Designing a minibinder against a Planctomycetota DUF86 domain-containing protein

The site on this DUF86 domain-containing protein from Planctomycetota poses a problem of mixed chemistry. Its two helices and connecting loop place aliphatic side chains among amides, histidines and glutamates, so a binder has to cover nonpolar surface without stranding the polar groups beside it. Every structure and every effect on binding described here comes from computational prediction, not from measurement.

Target sequence: MQPETRKFLYDVFQACEGLLEFTEGKNLADYKAELLLRSGVERQLMIIGEALSQAEKIDSNISNTISNIRQIVNLRNVIVHGYSTIENETIWGILQEHVPKLHEQVKILLGK

Starting binder sequence: SMTREERIEEARELAREVFEEMGGDPSDAIDAWFEVTEELEEEMAEDDVDDDEEDEILVLMFDYIQQLFREHNQ

This is the structural model for those sequences.
């Protein structure tokens, strides 16, 4: 794995760790009520999409381990066009189902 | 080749089909969009749709899919 690819994958891993920490012990109602939490989540999801896009450009083989990589990269474009138009239930589904999966997949690629 | 409006309507038809398969839990909207995105990217790549048009259509389908789930749960 090229050093640059590893750097971007580490950025993804760190963002996933942050999202897991931000949401620990919280539920959808907490997410809806807490502006700081929603803002932090938005930022980390943007970082994930951008870093995965850069890593894939360098080393397309990461798609063999990271499922839905193209869709995750495309989600960044949705966020850029209007995070406030994304329903909280949709974001919460991403946080509960897809962030843990991505975290584990990136952990594998980094040899952790 | 398809016009932009024709492509959008075809994408909406696909989104409706995926929605009917998945049911109405709002947390499933992202999975529906992931499935629609996969299919649409294959079709648009075959038709040489430019990246900006593809991005626009995928964003439009995100909004549409959220609308389908929202209306189901009212």
């Amino acid at each position: 794995m090229q050093p640059e690819t590893r750097k971007f994958l580490y950025d993804v891993f760190q963002a996933c760790e942050g999202l897991l920490e931000f949401t620990e012990g919280k539920n959808l109602a907490d997410y809806k009520a807490e502006l700081l939490l929603r803002s932090g989540v938005e930022r980390q999801l943007m970082i994930i999409g951008e870093a995965l896009s850069q890593a894939e450009k360098i080393d397309s083989n990461i798609s063999n381990t990271i499922s839905n990589i193209r869709q995750i990269v495309n989600l960044r474009n949705v966020i850029v066009h209007g995070y406030s138009t994304i329903e909280n239930e949709t974001i919460w589904g991403i946080l509960q189902e897809h962030v843990p999966k991505l975290h584990e997949q990136v952990k594998i690629l980094l040899g952790k | 080749s398809m016009t932009r409006e024709e492509r959008i309507e075809e994408a909406r038809e696909l989104a409706r089909e995926v929605f009917e398969e998945m049911g109405g839990d709002p947390s499933d909207a992202i999975d529906a969009w992931f499935e629609v995105t996969e299919e649409l990217e294959e079709e648009m790549a075959e038709d040489d749709v430019d990246d900006d048009e593809e991005d626009e259509i995928l964003v439009l389908m995100f909004d549409y899919i959220q609308q389908l789930f929202r209306e189901h749960n009212q």

The 74-residue binder meets the site with its second and third helices. Substitutions always refer to the binder, and each variant is made from, and compared with, the best design so far.

Variant 1. S27M and Q66I change both contacting helices. Ser27 on helix 2 only grazes target Glu89 and Gly93, while Gln66 on helix 3 hydrogen-bonds to the target's Thr85 and Glu87 backbone and to Thr90, and packs against Ile86 and Glu87. Predicted binding is far weaker, and no reliable pose emerges. Isoleucine cannot make those side-chain hydrogen bonds, a plausible cause, though the methionine may contribute.

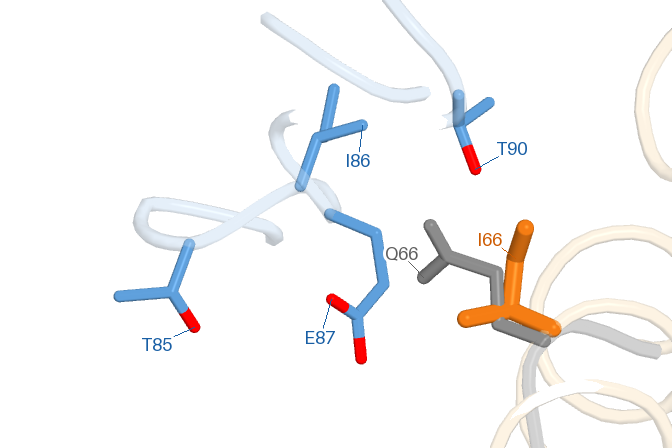
Q66I beside target Thr85, Ile86, Glu87 and Thr90, with the old side chain gray, the new one orange and target residues blue. These views use one predicted model apiece and draw its polar contacts as dashes; a bond that most other predictions lack is treated as absent in the text.

Variant 2. P26A and W33D both lie on helix 2, where Pro26 rests on target Glu89 and Trp33 covers target Asn74, Leu75 and Val78. Predicted binding is about unchanged, and the starting design stays. Ala26 keeps the Glu89 contact, but Asp33 only brushes Asn74. New packing by binder Ile30 on target Thr90, and by binder Thr37 and Leu58 on target Arg70, may offset the loss of the ring and of hydrogen bonds elsewhere.

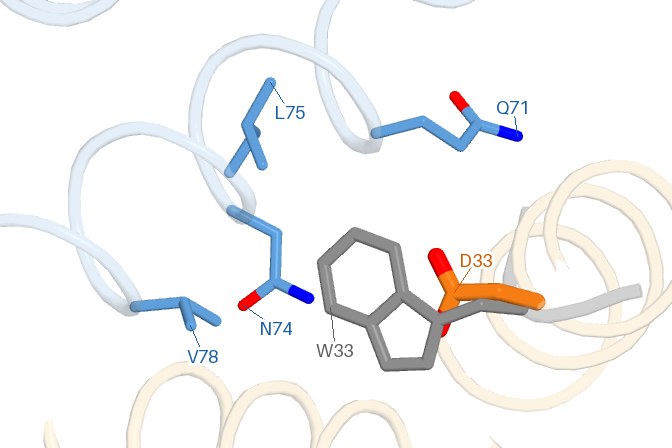
W33D with target Gln71, Asn74, Leu75 and Val78.

Variant 3. Q66P alone replaces the glutamine that hydrogen-bonds to the target loop and Thr90. The substitution is predicted to impair binding severely, leaving no trustworthy pose. Like isoleucine, proline lacks the side-chain amide that pairs with the loop backbone, and it probably also distorts helix 3.

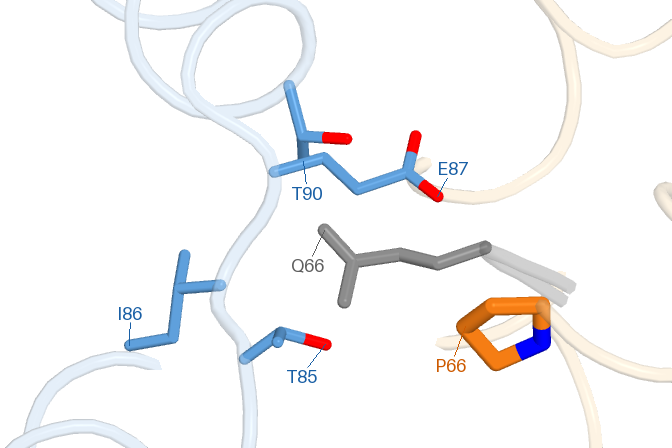
Q66P with target Thr85, Ile86, Glu87 and Thr90.

Variant 4. T37S and E41D shorten neighboring side chains on helix 2. Thr37 packs against target Gln71, and Glu41 hydrogen-bonds to target Asn74. This variant is predicted to bind more tightly and becomes the best design so far. Ser37 and Asp41 both hydrogen-bond to Asn74, and binder Ile30 reaches target Leu75, although binder Phe34 loses a backbone hydrogen bond to Gln71. Smaller side chains may let the helix settle more comfortably, but neither substitution can be credited alone.

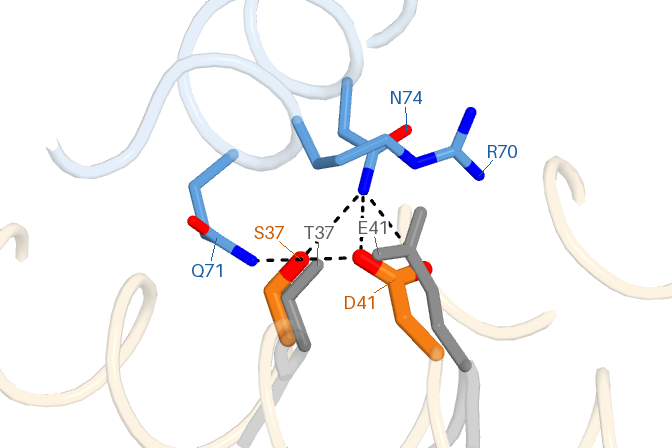
T37S and E41D with target Arg70, Gln71 and Asn74.

Variant 5. F34T replaces a helix 2 ring that lies against target Asn68, Gln71, Ile72 and His98. The result is far inferior by the score. Thr34 touches only Gln71, the pose shifts, and the binder's hydrogen bonds from Ser37 and Asp41 to target Asn74, and from Asp55 to target Asn77, disappear. The ring seems to bridge the two target helices and hold the binder in register, which a short polar side chain cannot do.

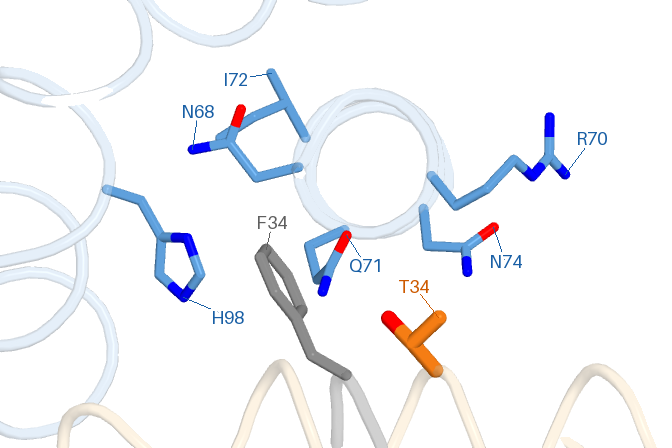
F34T with target Asn68, Arg70, Gln71, Ile72, Asn74 and His98.

Variant 6. I30L and D31E are conservative changes on helix 2. Ile30 packs on target Leu75 and Ile94, and Asp31 hydrogen-bonds to target His98. The pair is predicted to bind much more weakly. Glu31 keeps the hydrogen bond, while Leu30 trades Leu75 for target Thr90. Binder Pro26, Phe34 and Phe62 lose their respective contacts with target Glu89, Ile72 and Thr90. Altered branching or extra length may disturb the surrounding fit.

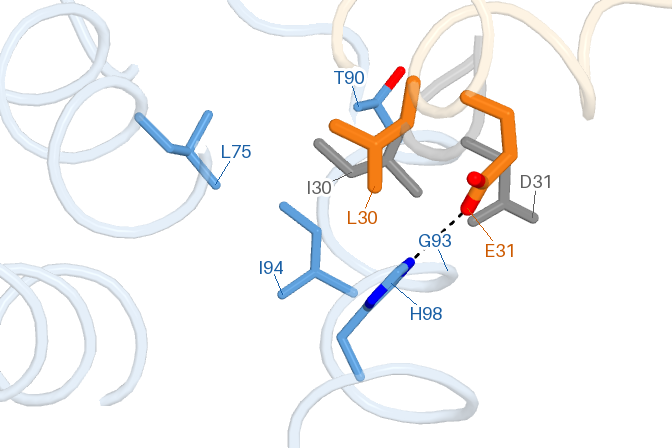
I30L and D31E with target Leu75, Thr90, Gly93, Ile94 and His98.

Variant 7. I30V trims the side chain on target Leu75 and Ile94, and V59I enlarges a helix 3 side chain on target Val78 and His81. The score hardly moves, and the pair is not kept. Val30 retains Ile94 but not Leu75, and Ile59 touches the same residues as valine. Both positions remain β-branched and nonpolar, which may explain the tolerance.

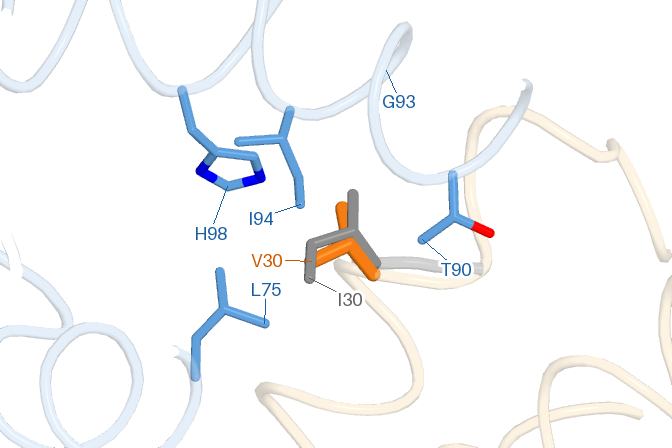
I30V with target Leu75, Thr90, Gly93, Ile94 and His98.

Variant 8. D41T exchanges the helix 2 carboxylate that hydrogen-bonds to target Asn74 for a hydroxyl side chain. Predicted binding stays about level, so Asp41 remains. Thr41 scarcely reaches Asn74, and binder Ile30 slips off target Leu75. Neither interaction appears to be essential.

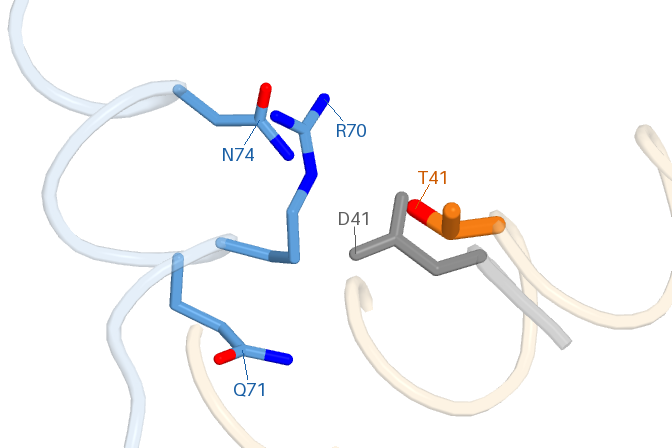
D41T with target Arg70, Gln71 and Asn74.

Variant 9. D41S puts a smaller residue in place of the same partner of target Asn74. It is predicted to bind about as well as the best design so far, which stands. Ser41 makes only glancing contact, binder Ser37 also loses its bond to Asn74, and binder Ile30 again leaves target Leu75. These hydrogen bonds therefore seem insufficient to explain the gain in variant 4.

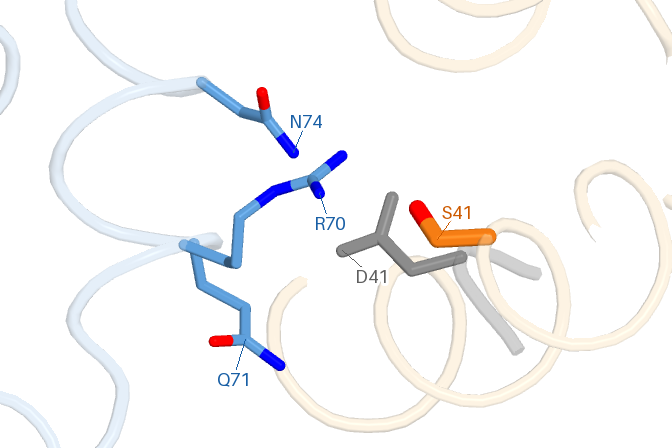
D41S with target Arg70, Gln71 and Asn74.

Variant 10. F34P removes the ring on target Asn68, Gln71, Ile72 and His98, and D55N neutralizes a helix 3 aspartate that hydrogen-bonds to target Asn77. Together they are predicted to impair binding greatly, and the model finds no convincing pose. Given variant 5, the likelier cause is the missing ring, compounded by a proline within the helix, although D55N is not tested separately.

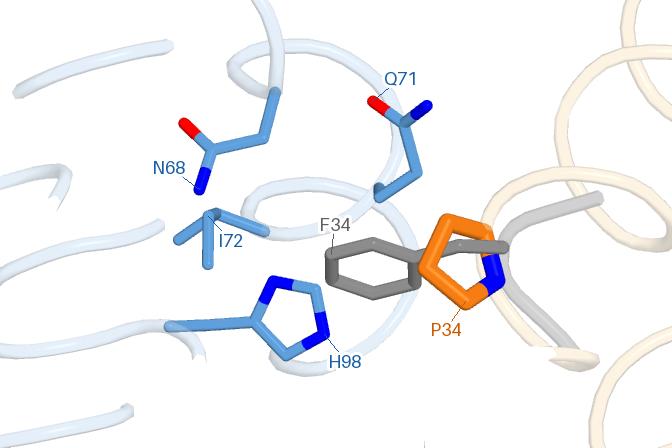
F34P with target Asn68, Gln71, Ile72 and His98.

Variant 11. P26L and D41P alter opposite ends of the helix 2 contact face, where Pro26 touches target Glu89 and Asp41 bonds to target Asn74. Predicted binding is much weaker, with no dependable pose. Since threonine and serine are tolerated at 41, the lost hydrogen bond is an unlikely cause. Proline may kink the helix, or leucine may be too bulky at 26.

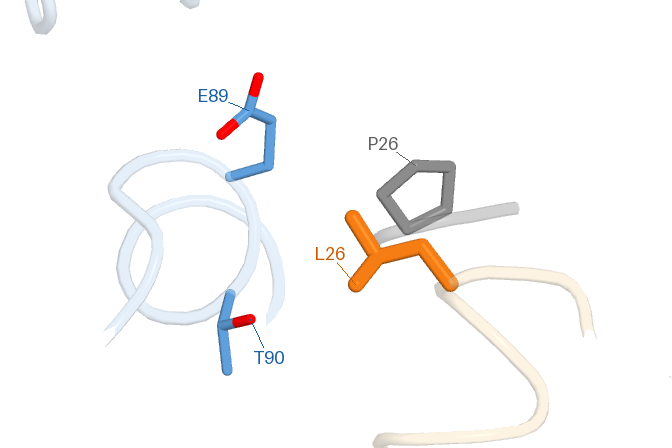
P26L with target Glu89 and Thr90.

Variant 12. P26Y and W33N replace the proline on target Glu89 and the tryptophan now resting on target Asn74 and Val78. By the score, this variant is greatly inferior. Tyr26 still packs on Glu89, but Asn33 has no lasting contact. Binder Ser37 and Asp41 release Asn74, and binder Ile30 leaves target Leu75. Variant 2 tolerates losing the tryptophan, so bulk at 26 may be responsible, or the ring may matter more in this background.

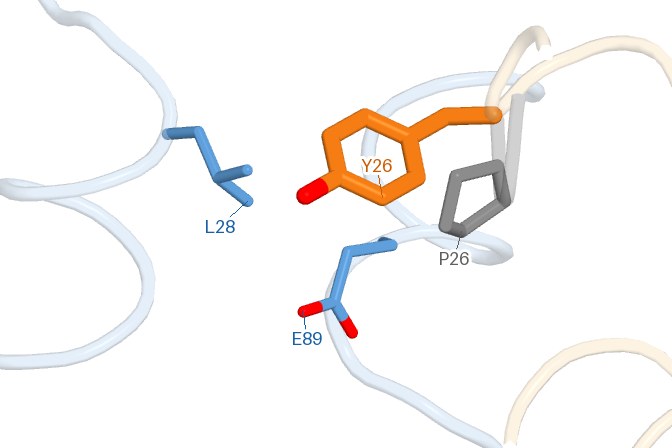
P26Y with target Leu28 and Glu89.

Variant 13. F34Y adds a hydroxyl to the ring on target Asn68, Gln71, Ile72 and His98, while R70E reverses the charge of a helix 3 arginine that forms a salt bridge with target Glu87. The variant is predicted to bind far more weakly. Binder Glu70 now puts negative charge beside Glu87, Tyr34 loses Ile72, and binder Asp31 sits near the like-charged target Glu97. Repulsion is a reasonable explanation, but a poorer fit of the ring could share the blame.

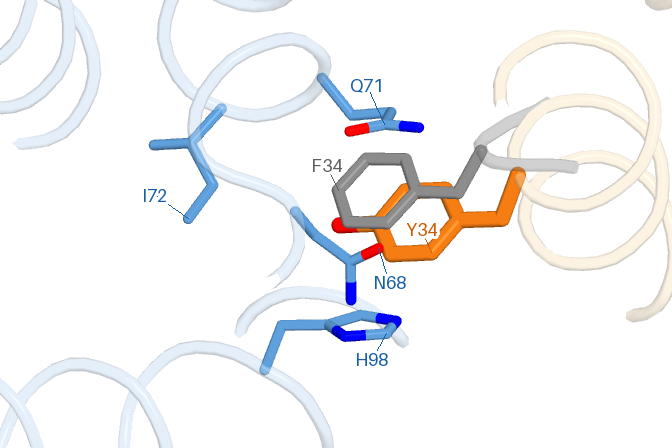
F34Y with target Asn68, Gln71, Ile72 and His98.

Variant 14. D55L swaps the helix 3 aspartate that hydrogen-bonds to target Asn77 for a nonpolar residue of similar size. This single substitution is predicted to improve binding and is carried forward. Leu55 packs against target Asn77, Val78 and His81. Binder Val59 moves from His81 to target Gly82, and binder Trp33 and Glu38 gain contacts with target Gln71. Covering this partly nonpolar patch is probably worth more than the hydrogen bond, and it avoids desolvating a carboxylate.

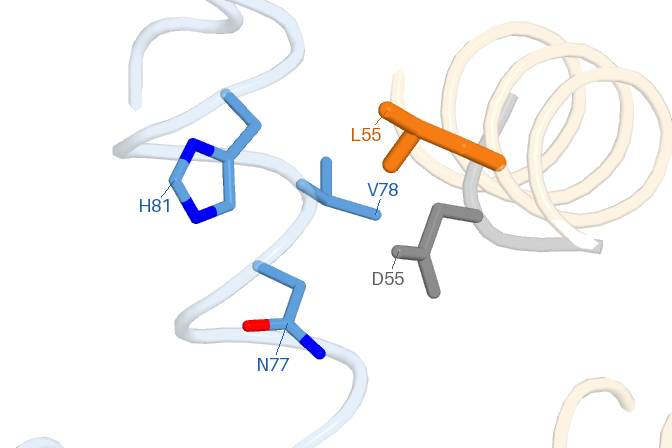
D55L with target Asn77, Val78 and His81.

Variant 15. D63G removes a helix 3 side chain that hydrogen-bonds to Ser84 in the target loop. Predicted binding is weaker, so Asp63 stays. Gly63 makes no consistent contact, and the recent gains at target Gln71 and Gly82 vanish. The missing bond and glycine's low helix propensity could both loosen the interface.

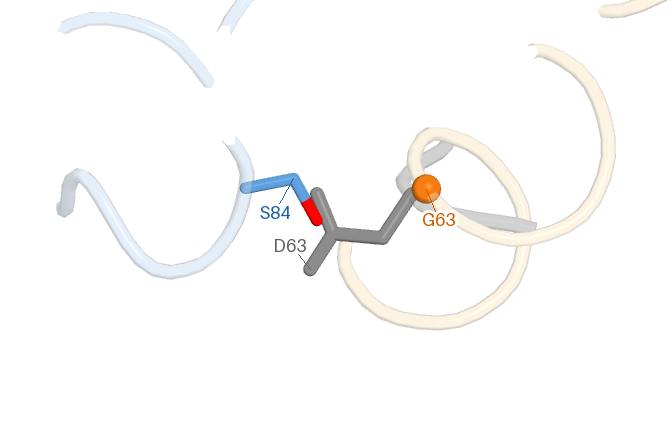
D63G with target Ser84.

Variant 16. D31N and W33F modify helix 2. Asp31 hydrogen-bonds to target His98, while Trp33 bonds to the target's Gln71 backbone and packs on Asn74, Leu75 and Val78. The pair is superior by the score and becomes the best design so far. Asn31 hydrogen-bonds to both target Glu97 and His98, and Phe33 keeps the packing on Asn74 and Leu75. An amide can donate a hydrogen bond to Glu97 where a carboxylate would be repelled, which may help, though the two substitutions are not separated. Binder Asp28 now lies near Glu97, a possible source of repulsion.

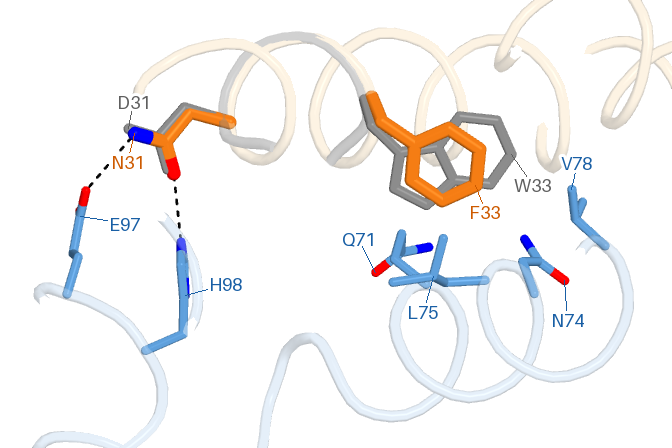
D31N and W33F with target Gln71, Asn74, Leu75, Val78, Glu97 and His98.

Variant 17. F33H makes the ring on target Asn74 and Leu75 more polar, and V59F enlarges the side chain on target Val78 and Gly82. Predicted binding is much weaker. His33 has no stable contact, and Phe59 keeps only Val78. Binder Leu55 loses Val78, and binder Glu38 and Asp41 lose target Gln71. Phenylalanine may crowd a space that accepts valine or isoleucine, and the lost packing at 33 may add to the cost.

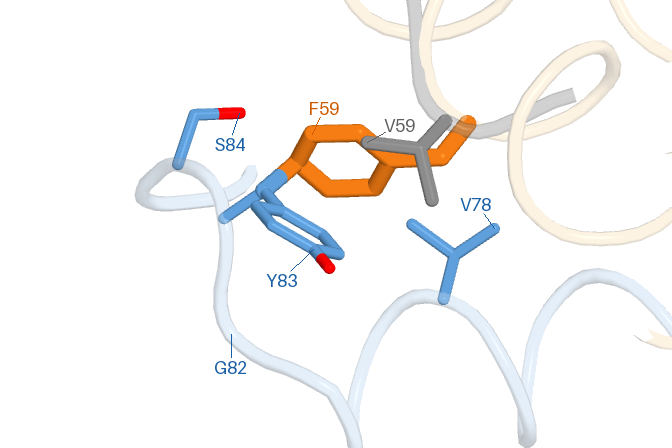
V59F with target Val78, Gly82, Tyr83 and Ser84.

The best design overall is variant 16, which carries D31N, W33F, T37S, E41D and D55L. Its interface is modelled with confidence, and it is predicted to bind far more tightly than the starting design.

Final binder sequence: SMTREERIEEARELAREVFEEMGGDPSDAINAFFEVSEELDEEMAEDDVDDDEELEILVLMFDYIQQLFREHNQ

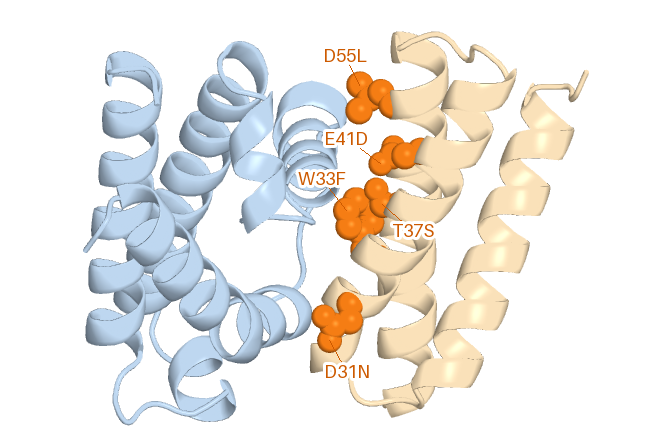
The final complex, with the target pale blue, the binder pale orange and side chains that differ from the start as orange spheres.

The predictions favor a binder with nonpolar packing on the target helices and polar partners along the loop. On helix 2, they favor Phe34 across target Gln71, Ile72 and His98, with isoleucine or valine at 30 against target Ile94. Asn31 facing target Glu97 and His98 is favored together with Phe33 on target Asn74 and Leu75. Ser37 and Asp41 are likewise favored as a pair near Asn74, though 41 accepts other small polar residues.

On helix 3, the predictions favor leucine at 55 over target Asn77, Val78 and His81, and valine or isoleucine at 59. Binder Phe62, never varied, packs broadly from target Leu75 to Thr90. Along the target loop, the preferred partners are Asp63 for Ser84, Gln66 for the backbone and nearby Thr90, and the binder's Arg70 for Glu87.

The clearest things to avoid are a small residue at 34, proline at 66 and glycine at 63. Paired substitutions also caution, less directly, against other prolines within the helices, bulky residues at 26 or 59, leucine at 30 combined with glutamate at 31, and negative charge facing target Glu87.